# Side-chain choices for a nanobody against a bacterial dehydratase

This site asks a binder to grip a surface crowded with charges of both signs. Glutamate, aspartate, arginine and lysine lie among a few small nonpolar side chains, and any charged group that becomes buried needs compensation for the water it loses. The target is a putative bacterial pterin-4-alpha-carbinolamine dehydratase, and the binder is a 126-residue nanobody (VHH).

Target sequence: MTTLAEHTCEPCSSNAQPMSKDEAQEQLKSLSQWQIVEHDGIMKLSRSFTFSDFASALAFTQRVGDVAEQAGHHPVITTEWGKTTVTWWSHAIKGLHRNDFILAARTDEVVE

Starting nanobody: QVQLVETGGGLVQPGGSLRLSCTASGFTYEIRLMRWVRQAPGKGLEWLSGIFIVLGLTTYADSVKGRFTISRDNAKNTLYLQMNSLQPDDTAVYFCAARTVRLNEDGNTESYKRYWGQGTQVTVSS

Modelled complex:
């Protein structure tokens, strides 16, 4: 049995349709501590991670950056003292794609 | 019997090289992170390098970056640390560490568990 983080991301063209709310909520069951948020009508997948200091939060940010570079798909990352927030969505389709859920699971893999 | 067994330590002259090995056996839960950590005489633990296994992502402490290389042979379930340009202040006991994940029925992480090897001595001296 493969975990979601082990799945291969698919190419995402600008012609792909974003996931419906029902599809995104069903896929969310494969993640813990992530939530679906909506900004300006765009569904996004977000989680905050807590650390003991800014240096630890920044080191985690770098590891998420490496995940994104490996995948060729990039999140918004906000780093502050003791906290890093990671938000995935697919800009080209203005919504969520299955790849965003795979990358959320991969983000969880690089927590120390 | 869950075990991490380190080998490859020894005495080496300054500027020399060693390769450490750590063989993992007896694990029933998936290993998701492996690390090398050292303890010099009279000092605390110093994290050196790690590998996040699902992604193959490696990390290094600044003190060893460029001199040490972490790698893993999945088929042999063995972690390696190639150490080059060794200096006397690299003298320490080197430990292998692993972290496993336990999943619940829904496939979400229930807990983590950490394991340590016994360590192998590396001495860099003229």
């Amino acid at each position: 049995m493969t975990t979601l983080a082990e799945h291969t991301c698919e190419p995402c063209s600008s012609n792909a349709q974003p996931m419906s709310k029902d599809e995104a909520q069903e896929q969310l069951k494969s993640l813990s501590q992530w939530q679906i948020v909506e900004h300006d009508g765009i569904m996004k997948l977000s989680r905050s991670f807590t650390f003991s200091d800014f240096a630890s939060a920044l080191a985690f940010t770098q590891r998420v950056g490496d995940v994104a570079e490996q995948a060729g798909h990039h999140p918004v990352i906000t780093t502050e003292w003791g906290k890093t927030t990671v938000t995935w969505w697919s800009h080209a389709i203005k919504g969520l794609h299955r790849n965003d859920f795979i990358l959320a699971a991969r983000t969880d893999e690089v927590v120390e | 019997q869950v075990q991490l067994v380190e080998t490859g330590g020894g005495l080496v002259q300054p500027g020399g090289s060693l390769r450490l090995s750590c063989t993992a056996s007896g694990f029933t839960y998936e290993i998701r992170l492996m690390r090398w950590v050292r303890q010099a005489p009279g000092k605390g633990l110093e994290w050196l390098s790690g590998i996040f296994i699902v992604l193959g992502l490696t990390t290094y402490a600044d003190s060893v970056k460029g001199r040490f290389t972490i790698s893993r042979d999945n088929a042999k379930n063995t972690l390696y640390l190639q150490m080059n340009s060794l200096q006397p202040d690299d003298t320490a006991v080197y430990f292998c560490a692993a972290r496993t994940v336990r999943l619940n029925e829904d496939g979400n992480t229930e807990s983590y568990k950490r394991y340590w090897g016994q360590g192998t001595q590396v001495t860099v001296s003229s």

Every structure and every effect on binding here is a computed estimate, presumably reasonable but never measured. Numbering runs sequentially along each chain and follows no antibody scheme. Each variant is made from, and compared with, the reference: the best design so far, initially the starting nanobody.

## L57N

Binder L57, in CDR2, rests against R63 and D66 on a target helix. For the L57N variant, predicted affinity falls far below that of the reference. No reliable bound arrangement emerges. Asparagine is close to leucine in size but polar, so the loss may reflect a need for nonpolar contact with the carbon stems of these charged target residues.

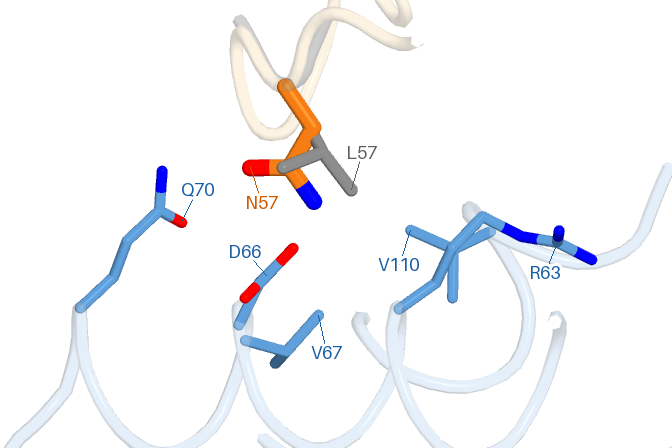
L57N is shown near target R63 and D66, with the old side chain gray, the new one orange and target residues blue. The close-ups each come from a single predicted structure, whose polar contacts are dashed; the description keeps to bonds found in a majority of the models.

## L57E

Glutamate replaces the same leucine, putting a negative charge beside target R63 and D66. With L57E introduced, the predicted verdict is severe impairment. The nanobody cannot be placed with confidence. Although glutamate could in principle pair with the arginine, the neighboring aspartate and the cost of shedding water probably outweigh that attraction.

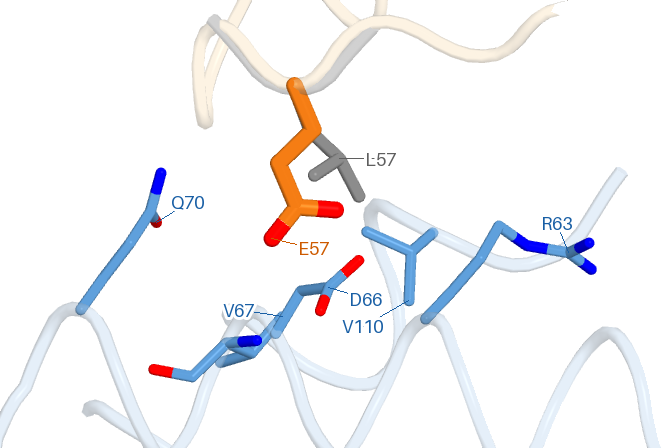
L57E is shown with target R63, D66 and V67.

## F52H

Binder F52, in CDR2, lies against target R63, V110 and E112. The F52H variant is predicted to perform worse than the reference. Histidine contacts and hydrogen-bonds to target E109, and the nanobody shifts. Binder R32 turns to target T3 and E6, binder W47 meets target R63, and binder V54 leaves target A5 and E109. The smaller, more polar ring apparently cannot preserve the seating that phenylalanine provides.

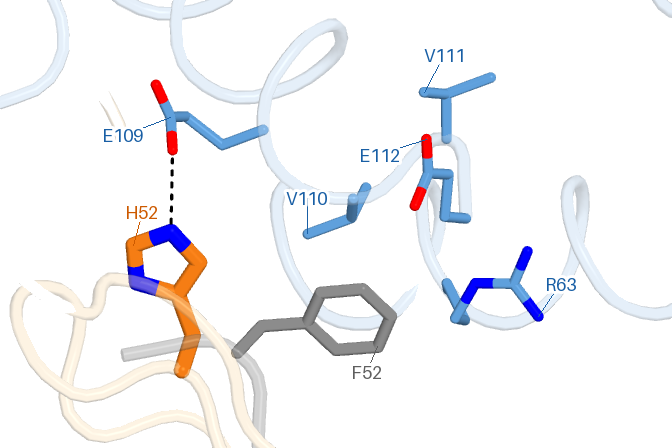
F52H is shown with target R63, E109, V110 and E112.

## L55W/L57I

In CDR2, binder L55 touches target R106 and makes a backbone hydrogen bond to target Q70, while binder L57 covers target R63 and D66. The prediction flags L55W/L57I for a large drop in affinity. There is no dependable complex to inspect. Tryptophan may be too bulky, or isoleucine may branch in an unsuitable place, but the two effects cannot be separated.

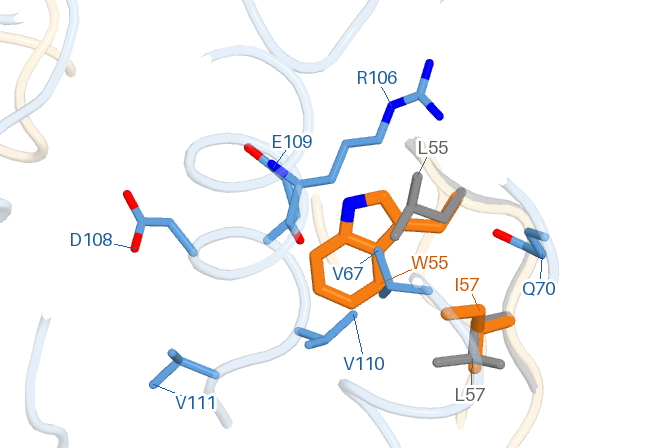
L55W/L57I is shown with target V67, Q70, R106 and V110.

## V54H

Binder V54, also in CDR2, fits against target A5 and E109. The V54H change seems to hurt predicted binding. Histidine touches target E6 instead, and binder F52 trades target R63 and E112 for E109. New contacts from binder R35 and W47 do not make up the difference. The larger, polar ring probably fits the valine's space poorly and disturbs its neighbors.

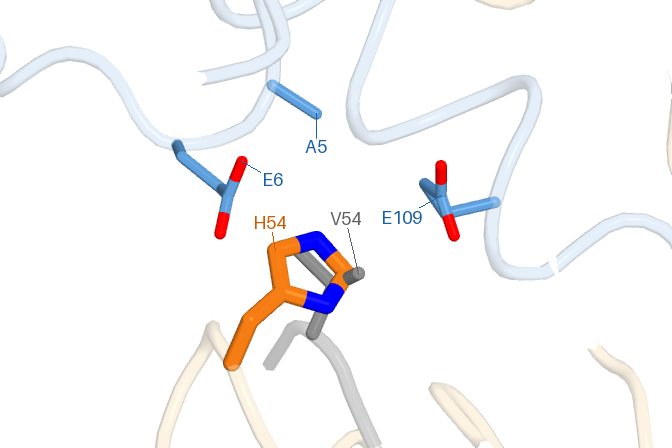
V54H is shown with target A5, E6 and E109.

## R99Y

Binder R99, in CDR3, hydrogen-bonds to the backbone of target V111 and lies along target E112. For R99Y, computed affinity drops sharply relative to the reference. The modelled docking becomes uncertain. A flexible, positive hydrogen-bond donor plausibly suits the acidic end of the target chain in a way that a rigid, neutral tyrosine does not.

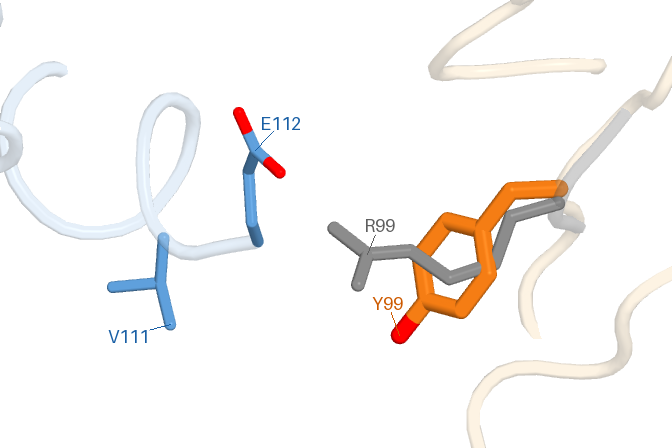
R99Y is shown with target V111 and E112.

## L57Q

Glutamine offers a neutral amide, longer than asparagine, where binder L57 meets target R63 and D66. If L57Q is introduced, the expected result is much weaker binding. No trustworthy placement is found. Neither extra reach nor the absence of charge rescues a polar residue here, which strengthens the case for a nonpolar contact.

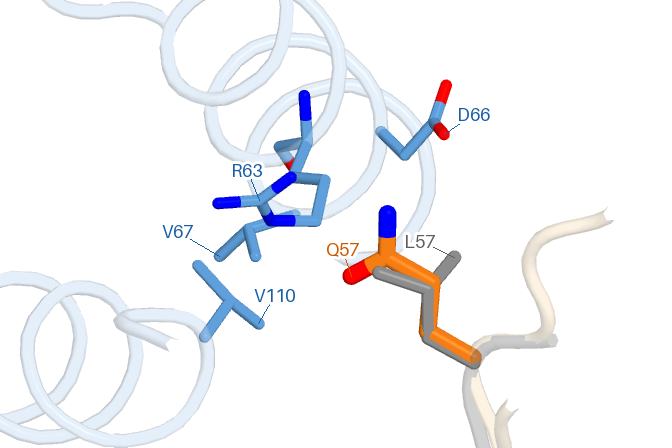
L57Q is shown with target R63, D66 and V110.

## L57P

Proline puts a compact ring in place of the binder leucine that leans on target R63 and D66. The L57P variant performs far worse than the reference in the prediction. Its binding mode is unresolved. Proline lacks leucine's reach and restricts the backbone, so it may both remove packing and distort CDR2.

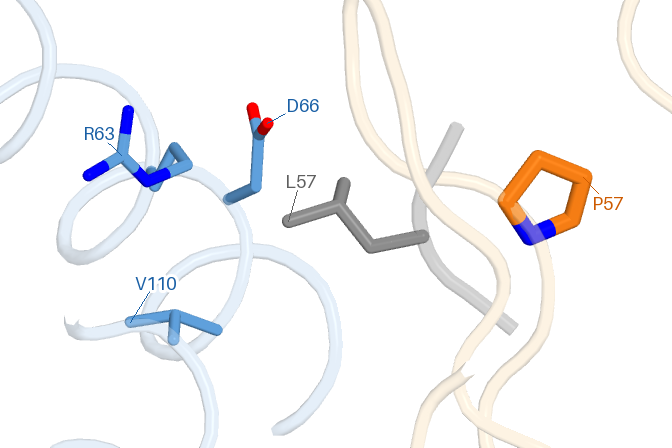
L57P is shown with target R63, D66 and V110.

## L55I

This substitution moves the branch point of binder L55, which contacts target R106 and bonds through its backbone to target Q70. The prediction flags L55I for higher affinity, and it becomes the reference. Isoleucine keeps target R106 and adds target V110, although the Q70 bond disappears. In CDR3, binder N108 gains hydrogen bonds to the backbone and side chain of target S32. Branching nearer the backbone may seat CDR2 better and let CDR3 settle as well.

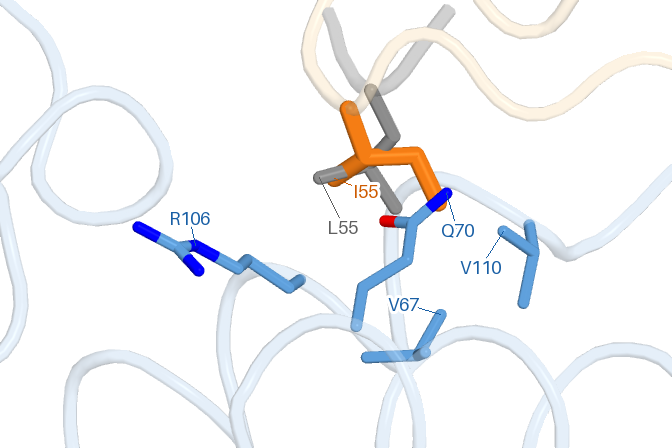
L55I is shown with target Q70, R106 and V110.

## L33Y

Binder L33, in CDR1, has no consistent contact with the target. The L33Y change seems to hurt badly, as judged by predicted binding. No convincing complex results, so contacts do not explain the loss. One possibility is that the leucine supports the binding loops and a larger ring displaces them.

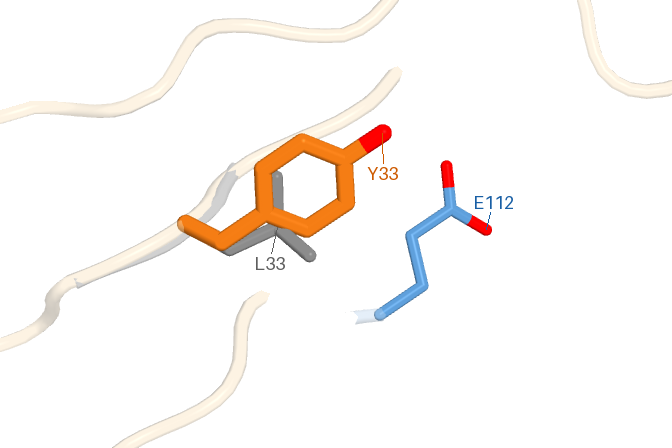
L33Y is shown with target E112.

## D106L

Binder D106, in CDR3, only grazes target K29 and S30. For D106L, predicted affinity stays about level, and the reference is retained. Leucine makes equally marginal contact, while binder N108 gains packing against target L31 and loses its hydrogen bonds to target S32. The aspartate's charge appears dispensable, and a nonpolar replacement brings no evident benefit in itself.

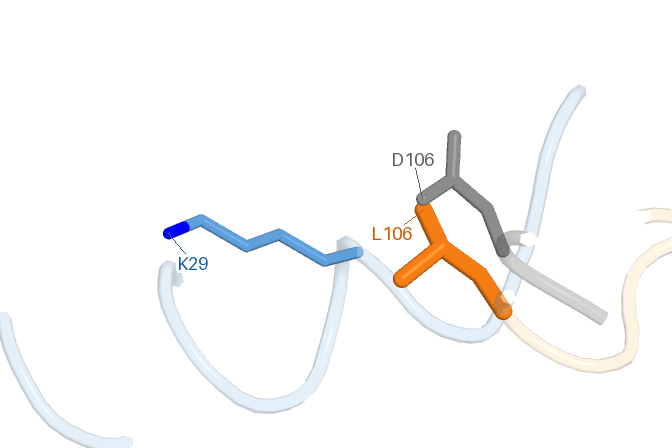
D106L is shown with target K29.

## N104D/D106Y

Both substitutions lie in CDR3, where binder N104 has no stable target partner and binder D106 brushes target K29 and S30. With N104D/D106Y introduced, the predicted verdict is improvement, and the pair joins L55I in the reference.

Binder Y106 lies against target K29 and makes a backbone hydrogen bond to target S30. Binder D104 just reaches target M1, and binder N108 loses its bond to the side chain of target S32. An aromatic face along the lysine's carbon chain is a plausible source of the gain, but neither substitution is tested alone.

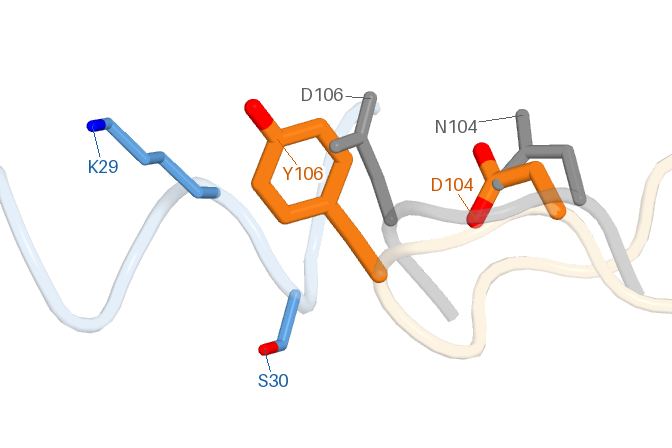
N104D/D106Y is shown with target K29 and S30.

## G107W

Binder G107, in CDR3, makes only glancing contact with target M1. The G107W variant is predicted to perform far worse than the reference. The nanobody has no well-defined position on the target. The loop may need a backbone shape that glycine permits, or it may simply lack room for tryptophan.

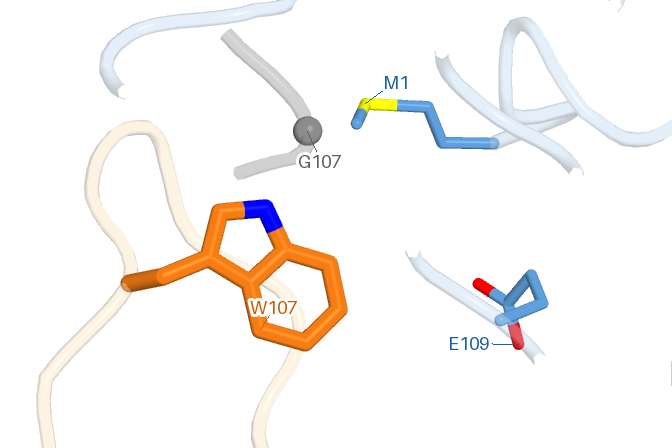
G107W is shown with target M1 and E109.

## F52Y/Y106N

This variant adds a hydroxyl to binder F52, which touches target R63, V110 and E112, and removes the ring of binder Y106, which engages target K29 and S30. The prediction flags F52Y/Y106N for lower affinity.

Binder Y52 hydrogen-bonds to target R63 and E112 and rests against target R63, E109 and V110, whereas binder N106 scarcely reaches its former partners. Lost CDR3 packing could be responsible, as could the cost of burying the hydroxyl. In either case, the added hydrogen bonds do not yield a better predicted binder.

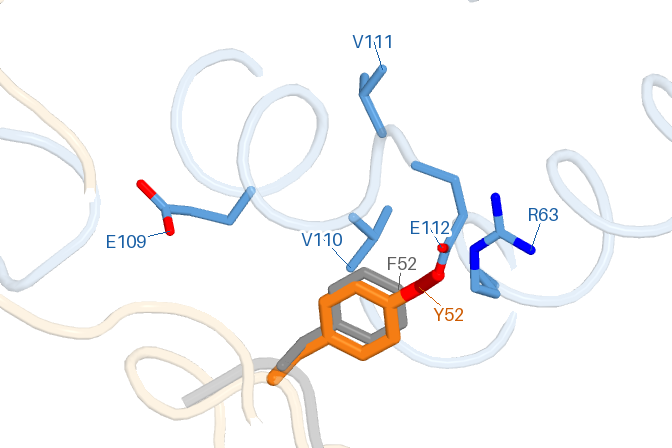
F52Y is shown with target R63, E109, V110 and E112.

## R35D

In the reference, binder R35 of CDR1 forms a salt bridge with target E112. The R35D change seems to do great harm to predicted binding. No credible docking remains. Reversing the charge likely turns attraction into repulsion beside the target's acidic tail.

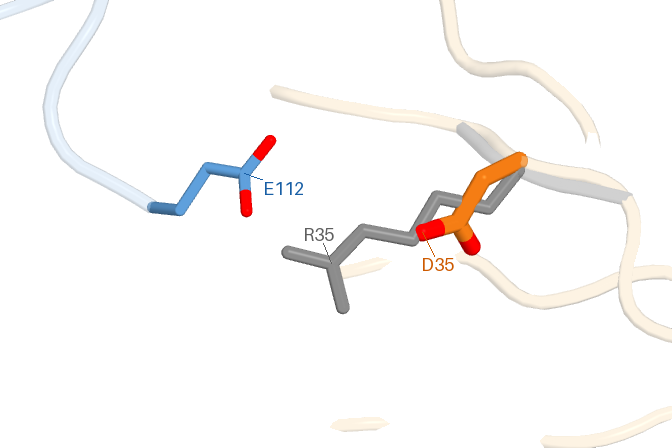
R35D is shown with target E112.

## F52H with I55, D104 and Y106 in place

Histidine again replaces binder F52, whose ring still meets target R63, V110 and E112. For F52H in this background, modelled affinity falls steeply. Histidine keeps only target V110. Binder V54 loses target A5, binder L57 loses target R63, and binder R99 loses its bond to target V111. Backbone bonds from binder I55 and G56 to target Q70 do not compensate. The spread of these losses suggests that phenylalanine helps position the surrounding interface.

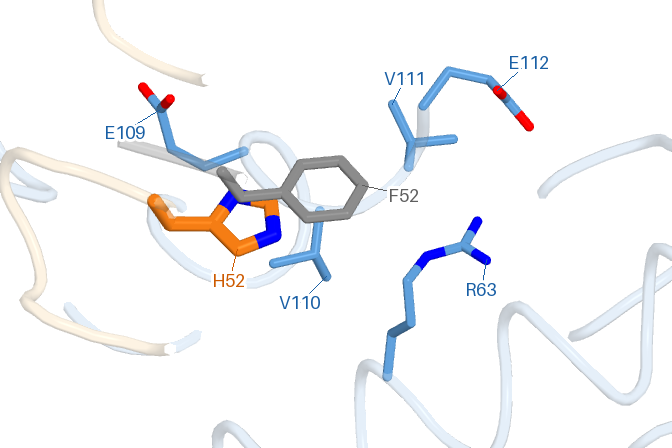
F52H is shown among target R63, V110, V111 and E112.

## F52R

Arginine brings a positive charge to the spot where binder F52 contacts target R63, V110 and E112. If F52R is introduced, binding is expected to be greatly impaired. The arginine touches target V110 and hydrogen-bonds to the backbone of target E109 and E112, but it sits close to the positive target R63. Binder R35 loses its salt bridge, L57 its contact with target R63, and R99 its bond to target V111. Charge repulsion and loss of the flat nonpolar ring probably both contribute.

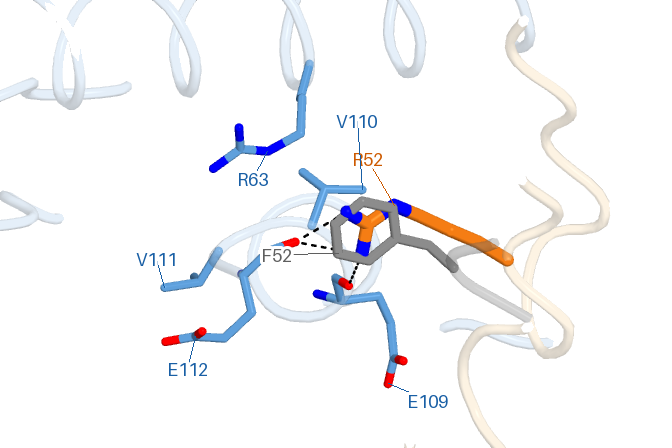
F52R is shown with target R63, E109, V110 and E112.

## I55L

This substitution restores the starting leucine where binder I55 contacts target R106 and V110. The I55L variant is computed to perform far worse than the reference. It yields no reliable complex, even though leucine is accommodated in the starting design. The direction fits a preference for branching near the backbone. The size of the loss is unexplained by contacts and may depend on the altered CDR3.

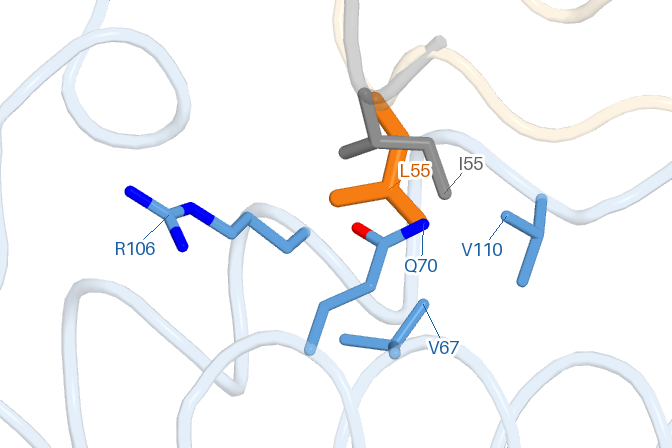
I55L is shown with target Q70, R106 and V110.

## I55V

Valine keeps the branching of binder I55 but trims a carbon from the side chain facing target R106 and V110. The prediction flags I55V for higher affinity, and it becomes the reference. Valine retains only target R106, and the salt bridge between binder R35 and target E112 disappears, so the contacts do not account for the gain. A compact beta-branched residue may simply fit with less strain.

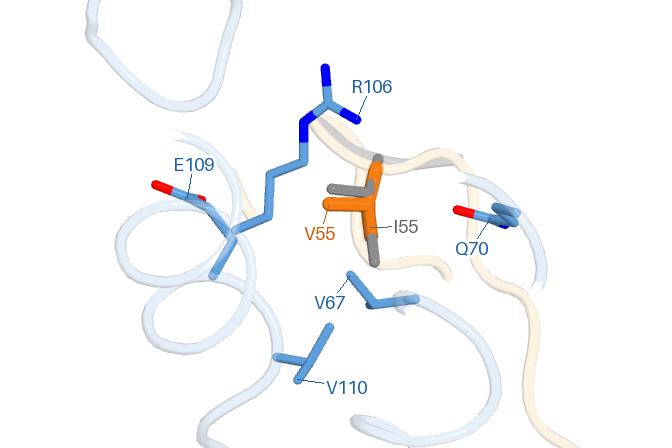
I55V is shown with target Q70, R106, E109 and V110.

## L55V/N104D/D106Y

The best design overall carries L55V/N104D/D106Y. It is predicted to bind far better than the starting nanobody, and its interface is modelled with confidence.

Final nanobody: QVQLVETGGGLVQPGGSLRLSCTASGFTYEIRLMRWVRQAPGKGLEWLSGIFIVVGLTTYADSVKGRFTISRDNAKNTLYLQMNSLQPDDTAVYFCAARTVRLDEYGNTESYKRYWGQGTQVTVSS

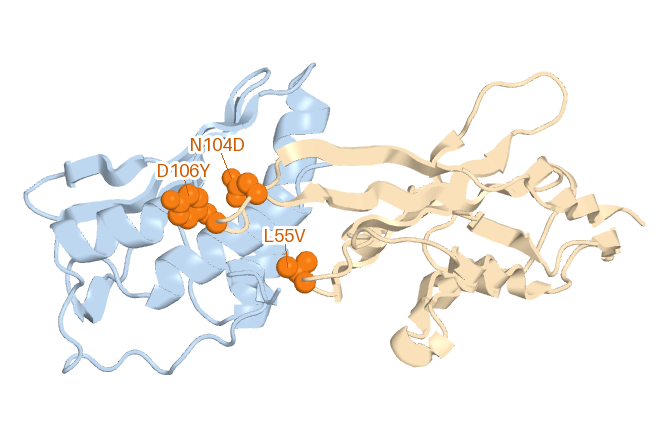
The whole final complex is shown with the target pale blue, the binder pale orange and the side chains of L55V/N104D/D106Y as orange spheres.

## What this target wants from a binder

Despite the site's many charges, the predictions favor a nonpolar CDR2 at the center. Binder F52 spans target R63, V110 and E112, binder V54 fits against target A5 and E109, and binder L57 covers target R63 and D66, with binder T59 also touching that arginine. At binder position 55, facing target R106, they favor a small beta-branched side chain: valine over isoleucine, and isoleucine over leucine.

Around this center, the favored design meets the target's acidic end with arginines. Binder R99 bonds to the backbone of target V111, and binder R32, which is never varied, pairs with target E109. CDR3 holds a second patch, with binder Y106 on target K29 and S30 and binder N108 bonding to the backbone of target K29, L31 and S32. The evidence supports binder D104 and Y106 as a pair.

The predictions argue against polar residues or proline at binder position 57, histidine or arginine at 52, histidine at 54, tyrosine at 99, and large aromatic rings at 33 and 107. They also disfavor an acid at binder position 35, even though the salt bridge there appears dispensable. Overall, they favor preserving the close nonpolar fit of CDR2 over trading it for extra hydrogen bonds.